Biochemist: The target is a coil-containing protein from Burkholderiaceae: MNHRQLEKDIEHLEHVITRISGEDRIPLAYWRSRVDSVLTAELVPSQAQRVKRLNEALQALEARTKRIE

The starting nanobody is: QVQLVESGGGLVQAGGSLRLSCAASGFTSSNSITAWFRRAPGKEREFVAAIDPNGDFPYYTDSVKGRFTISRDHAKNTVSLQMNSLRPEDTAVYYCARKVYSFSGGKYSTNEYWGQGTRVTVSA

This is the structural model for those sequences.
């Protein structure tokens, strides 16, 4: 994955991940898979901070979703 | 005007293959997820596969991993689902969906667009 492609993927995640609700039909595991993929990429420092915030937002959503049964 | 049109469904014997296509028109942004869902007789609609706007991150439900491949053709603005090693339990109406996540006027919104569905029947 080249740096331009990685930046586009991070930008898309930033647009959507804090806006996902528990009513979403796309599985939360899909979003976890995407965030994990960017976490394992070669990131410049500014991207690393952004991906850390994405991961924290997803972790919070995962915690909220598990409490709903 | 937004439109999703599925094609490629049909009747096939177990072990066979089918390729579904989803053609999209009228969308002004690539800021969306394209997904396939299916509904078997007497069941609720279930997630099958999804792909990001760039085509980098295919994702599959466990029951289809290794048998189904989702892919994106940017030139034709289509998303395809190649289904191999089909089983009778794959019998369903398959729906293409596109989900758009947006933030406008300080409010979160999610829009879902659906095709009419294409029937897949897998005989024993």
């Amino acid at each position: 994955m080249n740096h331009r492609q990685l930046e586009k993927d991070i930008e898309h995640l930033e647009h959507v991940i804090t806006r996902i609700s528990g009513e979403d039909r796309i599985p939360l595991a899909y979003w976890r898979s995407r965030v994990d993929s960017v976490l394992t990429a070669e990131l410049v420092p500014s991207q690393a901070q952004r991906v850390k915030r994405l991961n924290e937002a997803l972790q919070a959503l995962e915690a909220r979703t598990k409490r709903i049964e | 005007q937004v439109q999703l049109v599925e094609s490629g469904g049909g009747l096939v014997q177990a072990g066979g293959s089918l390729r579904l296509s989803c053609a999209a028109s009228g969308f002004t942004s690539s800021n969306s997820i394209t997904a396939w869902f299916r509904r078997a007789p007497g069941k609720e609609r279930e997630f099958v596969a999804a792909i990001d706007p760039n085509g980098d991150f295919p994702y599959y439900t466990d029951s289809v991993k290794g048998r189904f491949t989702i892919s994106r053709d940017h030139a034709k603005n289509t998303v395809s689902l190649q289904m191999n090693s089909l089983r009778p339990e794959d019998t369903a109406v398959y729906y293409c969906a596109r989900k758009v996540y947006s933030f406008s006027g300080g409010k979160y919104s999610t829009n879902e667009y659906w095709g009419q569905g294409t029937r897949v029947t897998v005989s024993a």

Structural biologist: Every structure and outcome here is predicted, and none comes from a measurement.

Biochemist: Numbering each chain sequentially, does mutating the binder's alanine 50 to phenylalanine tighten binding?

Structural biologist: No, predicted binding is weaker, so alanine stays. In CDR2, Ala50 rests against target Tyr30, whereas the mutant cannot be placed reliably. Perhaps the ring has no room.

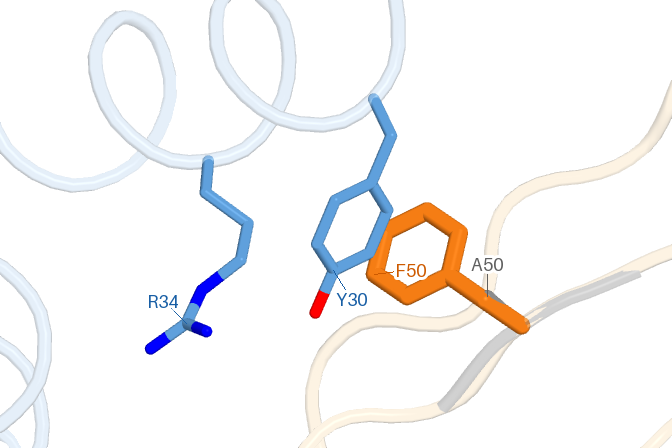
Alanine 50 to phenylalanine, overlaid on the earlier pose, with the old side chain gray, the new one orange, and target Tyr30 and Arg34 blue. The close-ups each come from a single predicted structure, whose polar contacts are dashed; the text counts only contacts that most of the models share.

Biochemist: How does a mutant combining asparagine 31 to glycine, aspartate 52 to glycine and aspartate 56 to glycine stack up?

Structural biologist: Roughly level in predicted binding, and it is not kept. Gly31 in CDR1 gains a backbone hydrogen bond to target His12. Removing the CDR2 aspartates takes negative charge away from target Asp9, but sacrifices contacts with target Arg34 and Gln5. These effects may cancel.

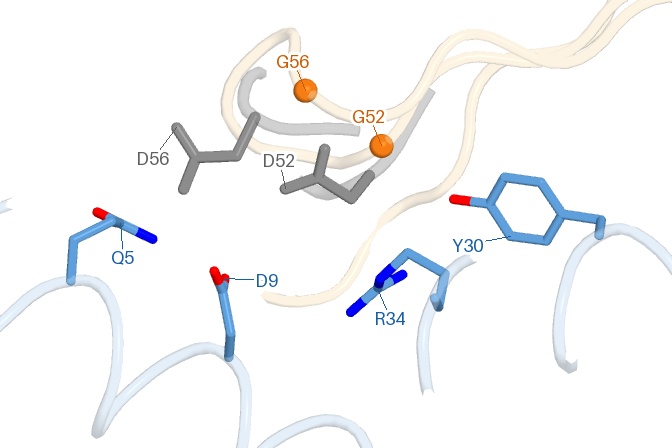
Aspartates 52 and 56 to glycine, with target Gln5, Asp9, Tyr30 and Arg34.

Biochemist: Does asparagine 31 to arginine disrupt association?

Structural biologist: No, modelled association is about the same, so Asn31 stays. Asparagine grazes target His12 and His15. Arginine makes a backbone hydrogen bond with the former and leans on the latter, without evident benefit.

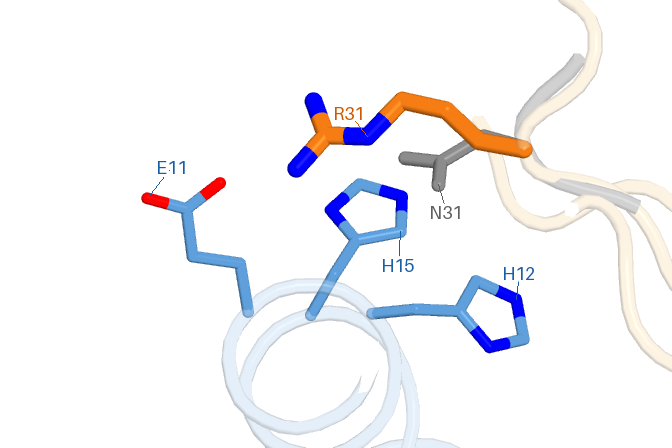
Asparagine 31 to arginine, with target Glu11, His12 and His15.

Biochemist: Where does phenylalanine 103 to tyrosine rank?

Structural biologist: Level with the starting design in predicted binding, so it is set aside. Neither ring at this CDR3 position keeps in contact with the target, which probably leaves the added hydroxyl without a partner.

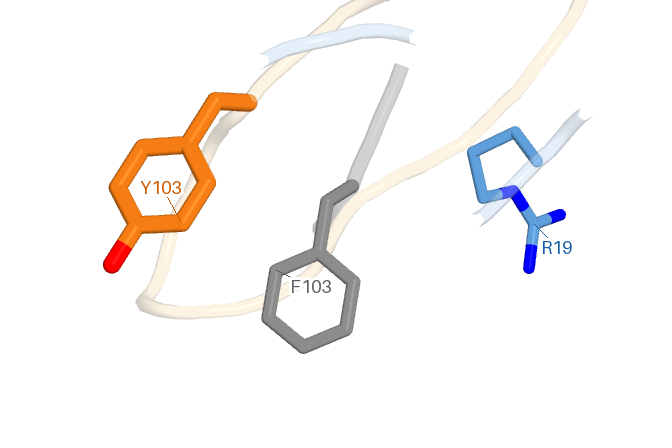
Phenylalanine 103 to tyrosine, with target Arg19.

Biochemist: Does tyrosine 108 to phenylalanine gain affinity?

Structural biologist: Yes, predicted affinity improves, making this the current lead. The CDR3 ring still lies against target Arg19 and now reaches target Ile20, a nonpolar neighbor that may suit it better without the hydroxyl. Binder Tyr101 also meets that isoleucine and binder Phe103 meets target His15, although CDR2 loses hydrogen bonds to target Gln5 and Asp9.

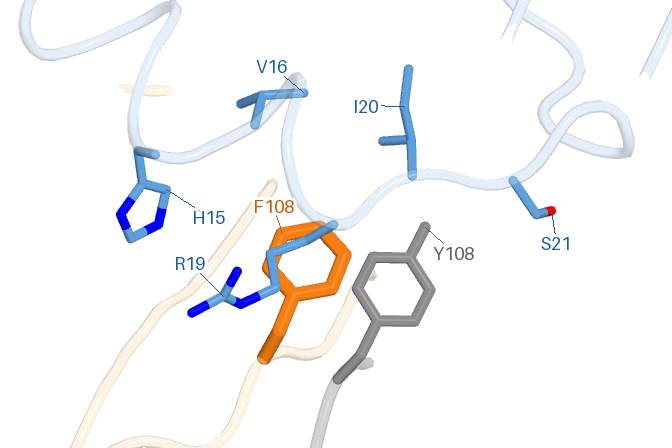
Tyrosine 108 to phenylalanine, with target Val16, Arg19 and Ile20.

Biochemist: Judge threonine 110 to arginine: does binding drop?

Structural biologist: Yes, it is predicted to drop, so threonine stays. Thr110 in CDR3 has no lasting partner, while arginine forms a salt bridge with target Asp24. However, binder Tyr101 and Phe108 lose touch with target Ile20, and Tyr101 no longer rests against the aspartate. The lost packing may outweigh the charge pair.

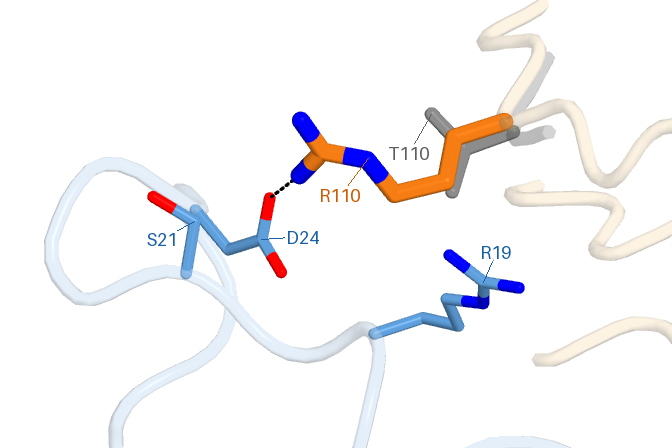
Threonine 110 to arginine, with target Arg19, Ser21 and Asp24.

Biochemist: Does the tyrosine 101 to valine mutant bind more tightly than the current lead?

Structural biologist: No, computed binding is far weaker, and tyrosine is retained. This CDR3 residue contacts target Val16, Ile20 and Trp31 and hydrogen-bonds to target Asp24. With valine, no dependable binding arrangement emerges. It is probably too short to span that surface, and it has no hydroxyl.

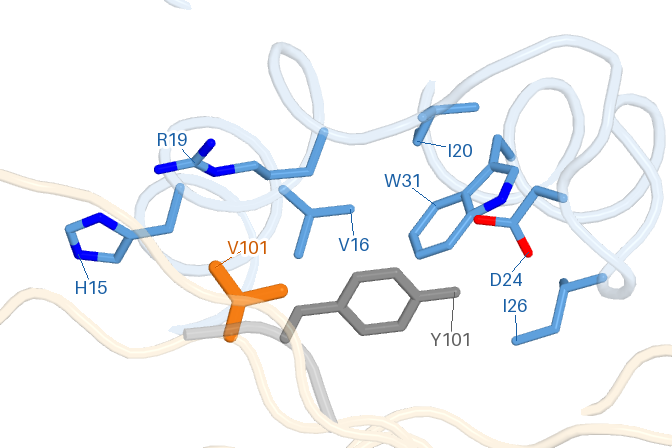
Tyrosine 101 to valine, with target Val16, Ile20, Asp24 and Trp31.

Biochemist: How do asparagine 31 to arginine, lysine 99 to tyrosine and phenylalanine 103 to tyrosine together compare with the current lead?

Structural biologist: They fall behind in predicted binding and are dropped. Arg31 lies against target His12 and His15, while Tyr103 loses that His15 contact and only brushes target Arg19. In CDR3, Tyr99 still touches target Ile26 but lacks lysine's salt bridge to target Asp24. That is a plausible cost, though the combination prevents assigning blame.

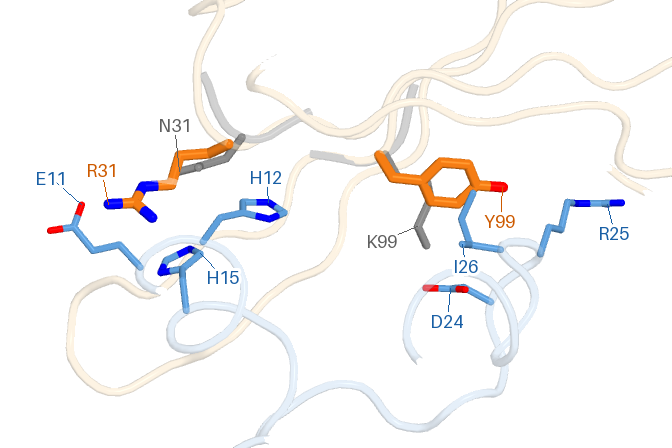
Lysine 99 to tyrosine and asparagine 31 to arginine, with target His12, His15, Asp24 and Ile26.

Biochemist: How would you rank asparagine 54 to aspartate, glycine 55 to serine and phenylalanine 103 to tyrosine together?

Structural biologist: Above the current lead in predicted binding, so all three carry forward. In CDR2, Asp54 gives up a hydrogen bond to target Gln5, while Ser55 gains contact with that glutamine. Where Phe103 touches target His15 and Arg19, Tyr103 lies along His12, His15 and Val16 of the target helix and hydrogen-bonds to His12. Binder Asp52 also gains a salt bridge to target Arg34. No single mutation can take the credit.

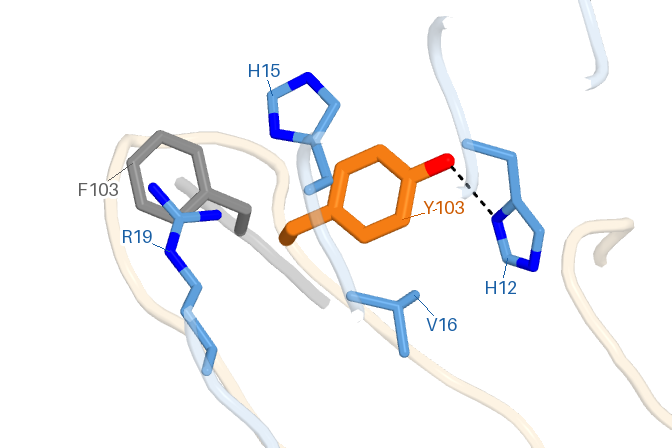
Phenylalanine 103 to tyrosine, with target His12, His15, Val16 and Arg19.

Biochemist: Does combining asparagine 31 to phenylalanine, isoleucine 33 to threonine and tyrosine 103 to valine raise affinity?

Structural biologist: No, predicted affinity falls sharply, and the current lead stands. Phe31 extends its contact from target His12 to Glu11 and His15. But Thr33 in CDR1 loses target Ile26 and Trp31, Val103 only skims the target, and binder Phe108 leaves target Val16 and Ile20. Reduced hydrophobic packing is a likely cause, though the mutations' effects cannot be separated.

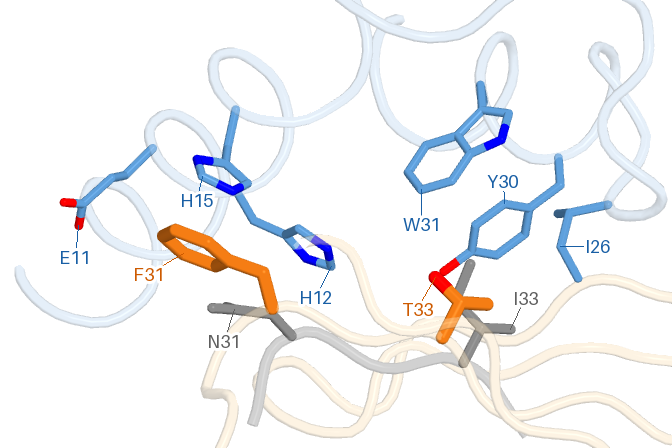
Isoleucine 33 to threonine and asparagine 31 to phenylalanine, with target His12, Ile26, Tyr30 and Trp31.

Biochemist: On this current lead, does threonine 110 to arginine lower binding?

Structural biologist: Yes, modelled binding drops steeply, so Thr110 remains. Unlike threonine, arginine engages the target loop, pairing with its Asp24 and hydrogen-bonding to its Ser21 and Arg19 backbone. Meanwhile binder Tyr101 loses its hydrogen bond to that aspartate, and binder Lys99 and Tyr103 lose packing. In both backgrounds, arginine seems to unsettle existing CDR3 contacts.

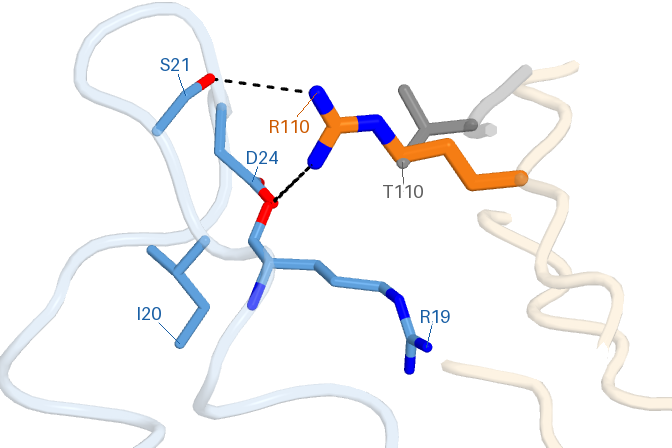
Threonine 110 to arginine, with target Arg19, Ile20, Ser21 and Asp24.

Biochemist: Is binding tighter with aspartate 52 to asparagine, serine 55 to aspartate and phenylalanine 108 to tryptophan?

Structural biologist: No, it is predicted to be much weaker, and none is kept. In the current lead, Asp52 pairs with target Arg34, Ser55 touches target Gln5, and Phe108 fits against target Val16, Arg19 and Ile20. The mutant's placement is too uncertain for contacts to explain the result, though altered charge or extra bulk could contribute.

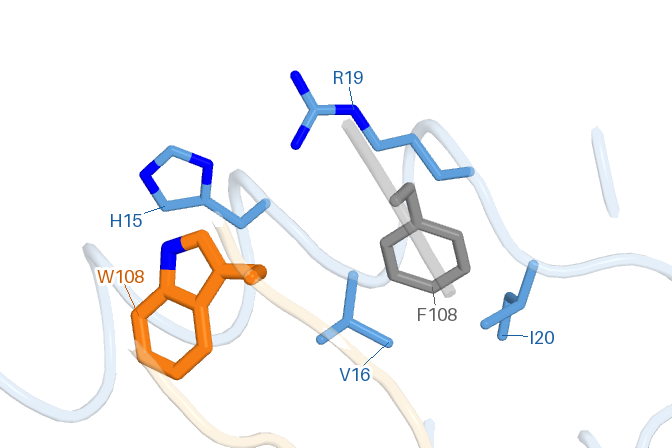
Phenylalanine 108 to tryptophan, overlaid on the earlier pose, with target Val16, Arg19 and Ile20.

Biochemist: How does alanine 35 to phenylalanine stack up?

Structural biologist: Behind the current lead in computed binding, so alanine stays. This CDR1 alanine hardly reaches target Ile26, and phenylalanine makes fuller contact. Yet binder Tyr101 loses its hydrogen bond to target Asp24 and binder Phe108 loses target Ile20, suggesting that the ring shifts the fit nearby.

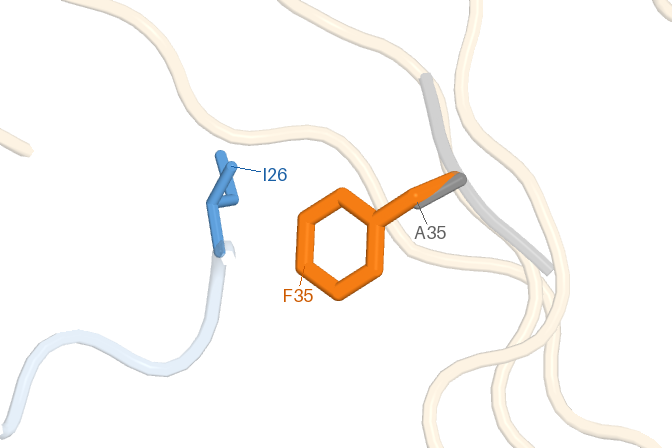
Alanine 35 to phenylalanine, with target Ile26.

Biochemist: Does tyrosine 103 to asparagine disrupt association?

Structural biologist: No, predicted association is essentially unaffected, and Tyr103 stays. Asparagine trades the ring's contacts with target His12 and Val16 for hydrogen bonds to target His15 and Arg19. Polar contacts can apparently stand in for the ring here.

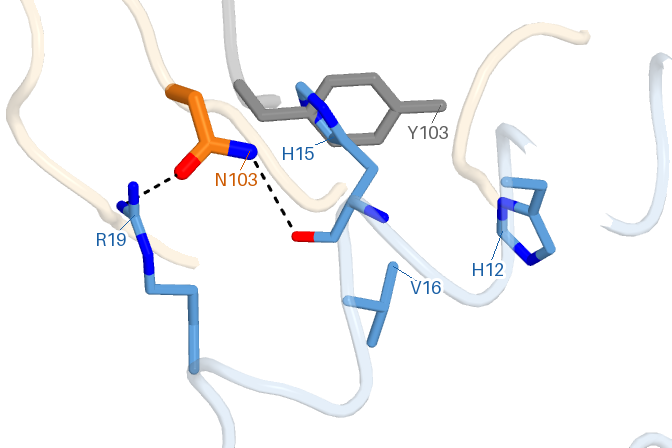
Tyrosine 103 to asparagine, with target His12, His15, Val16 and Arg19.

Biochemist: Where does asparagine 31 to arginine rank in this background?

Structural biologist: Above the current lead in predicted binding, so it is kept. Like asparagine, it touches target His12, but it adds a salt bridge to target Asp9 and a hydrogen bond to the backbone of target Lys8. Binder Asp54 also pairs with that lysine. These gains apparently outweigh the nearby positive charge of target Arg34 and some lost CDR3 contacts. Since the same mutation is neutral in the starting design, its benefit probably depends on the intervening changes.

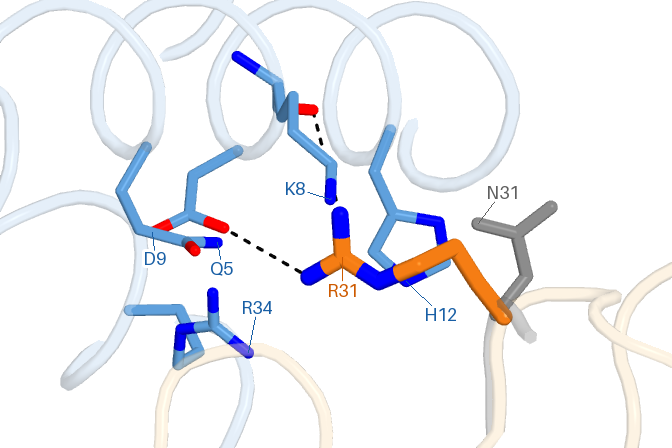
Asparagine 31 to arginine, with target Lys8, Asp9, His12 and Arg34.

Biochemist: Is asparagine 111 to histidine a gain-of-affinity mutation?

Structural biologist: No, expected affinity is about the same, so asparagine stays. Neither residue at this CDR3 position makes persistent contact with the target.

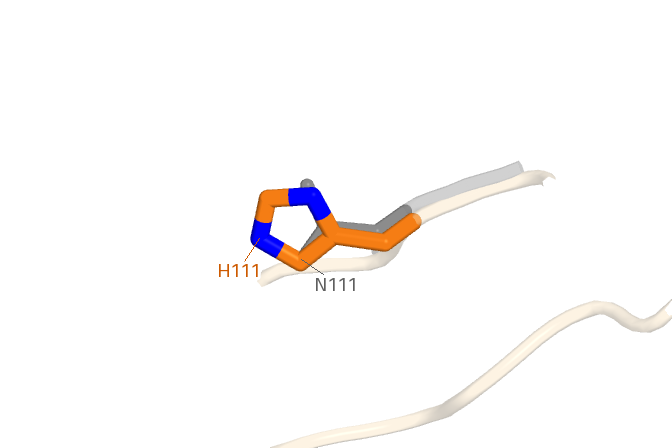
Asparagine 111 to histidine, with no target residue close enough to draw.

Biochemist: Which design comes out best overall?

Structural biologist: The one carrying Arg31, Asp54, Ser55, Tyr103 and Phe108: QVQLVESGGGLVQAGGSLRLSCAASGFTSSRSITAWFRRAPGKEREFVAAIDPDSDFPYYTDSVKGRFTISRDHAKNTVSLQMNSLRPEDTAVYYCARKVYSYSGGKFSTNEYWGQGTRVTVSA

It is predicted to bind far better than the start, with a confidently modelled interface.

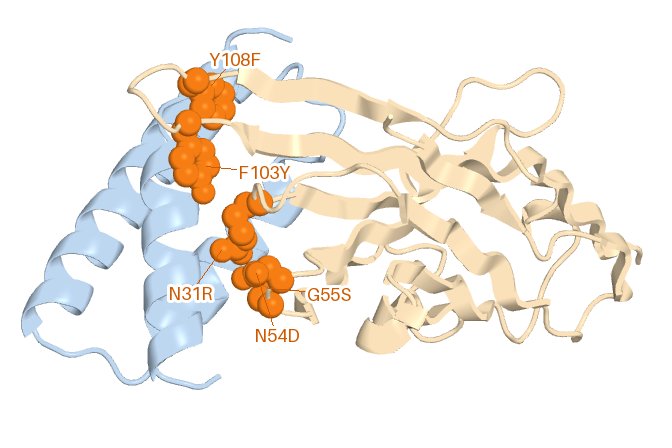
The final complex, with the target pale blue, the binder pale orange and the changed side chains as orange spheres.

Biochemist: What does this target want from a binder?

Structural biologist: The predictions favor aromatic cover around target Val16, with tyrosine at binder position 101 and phenylalanine at 108. Position 103 accepts tyrosine or asparagine beside the target's histidines. Binder Ile33 covers target Ile26, Tyr30 and Trp31, which suggests keeping it hydrophobic.

Around that core, the favored design pairs charges: binder Arg31 with target Asp9, binder Asp54 with target Lys8, binder Asp52 with target Arg34, and binder Lys99 with target Asp24. Of these, only Arg31 is examined alone, and its benefit depends on the background.

The predictions disfavor bulky rings in place of binder Ala35 or Ala50, valine at 101, and arginine at 110. A new contact, even a salt bridge, seems a poor trade when it pulls the CDR3 aromatics away from their partners.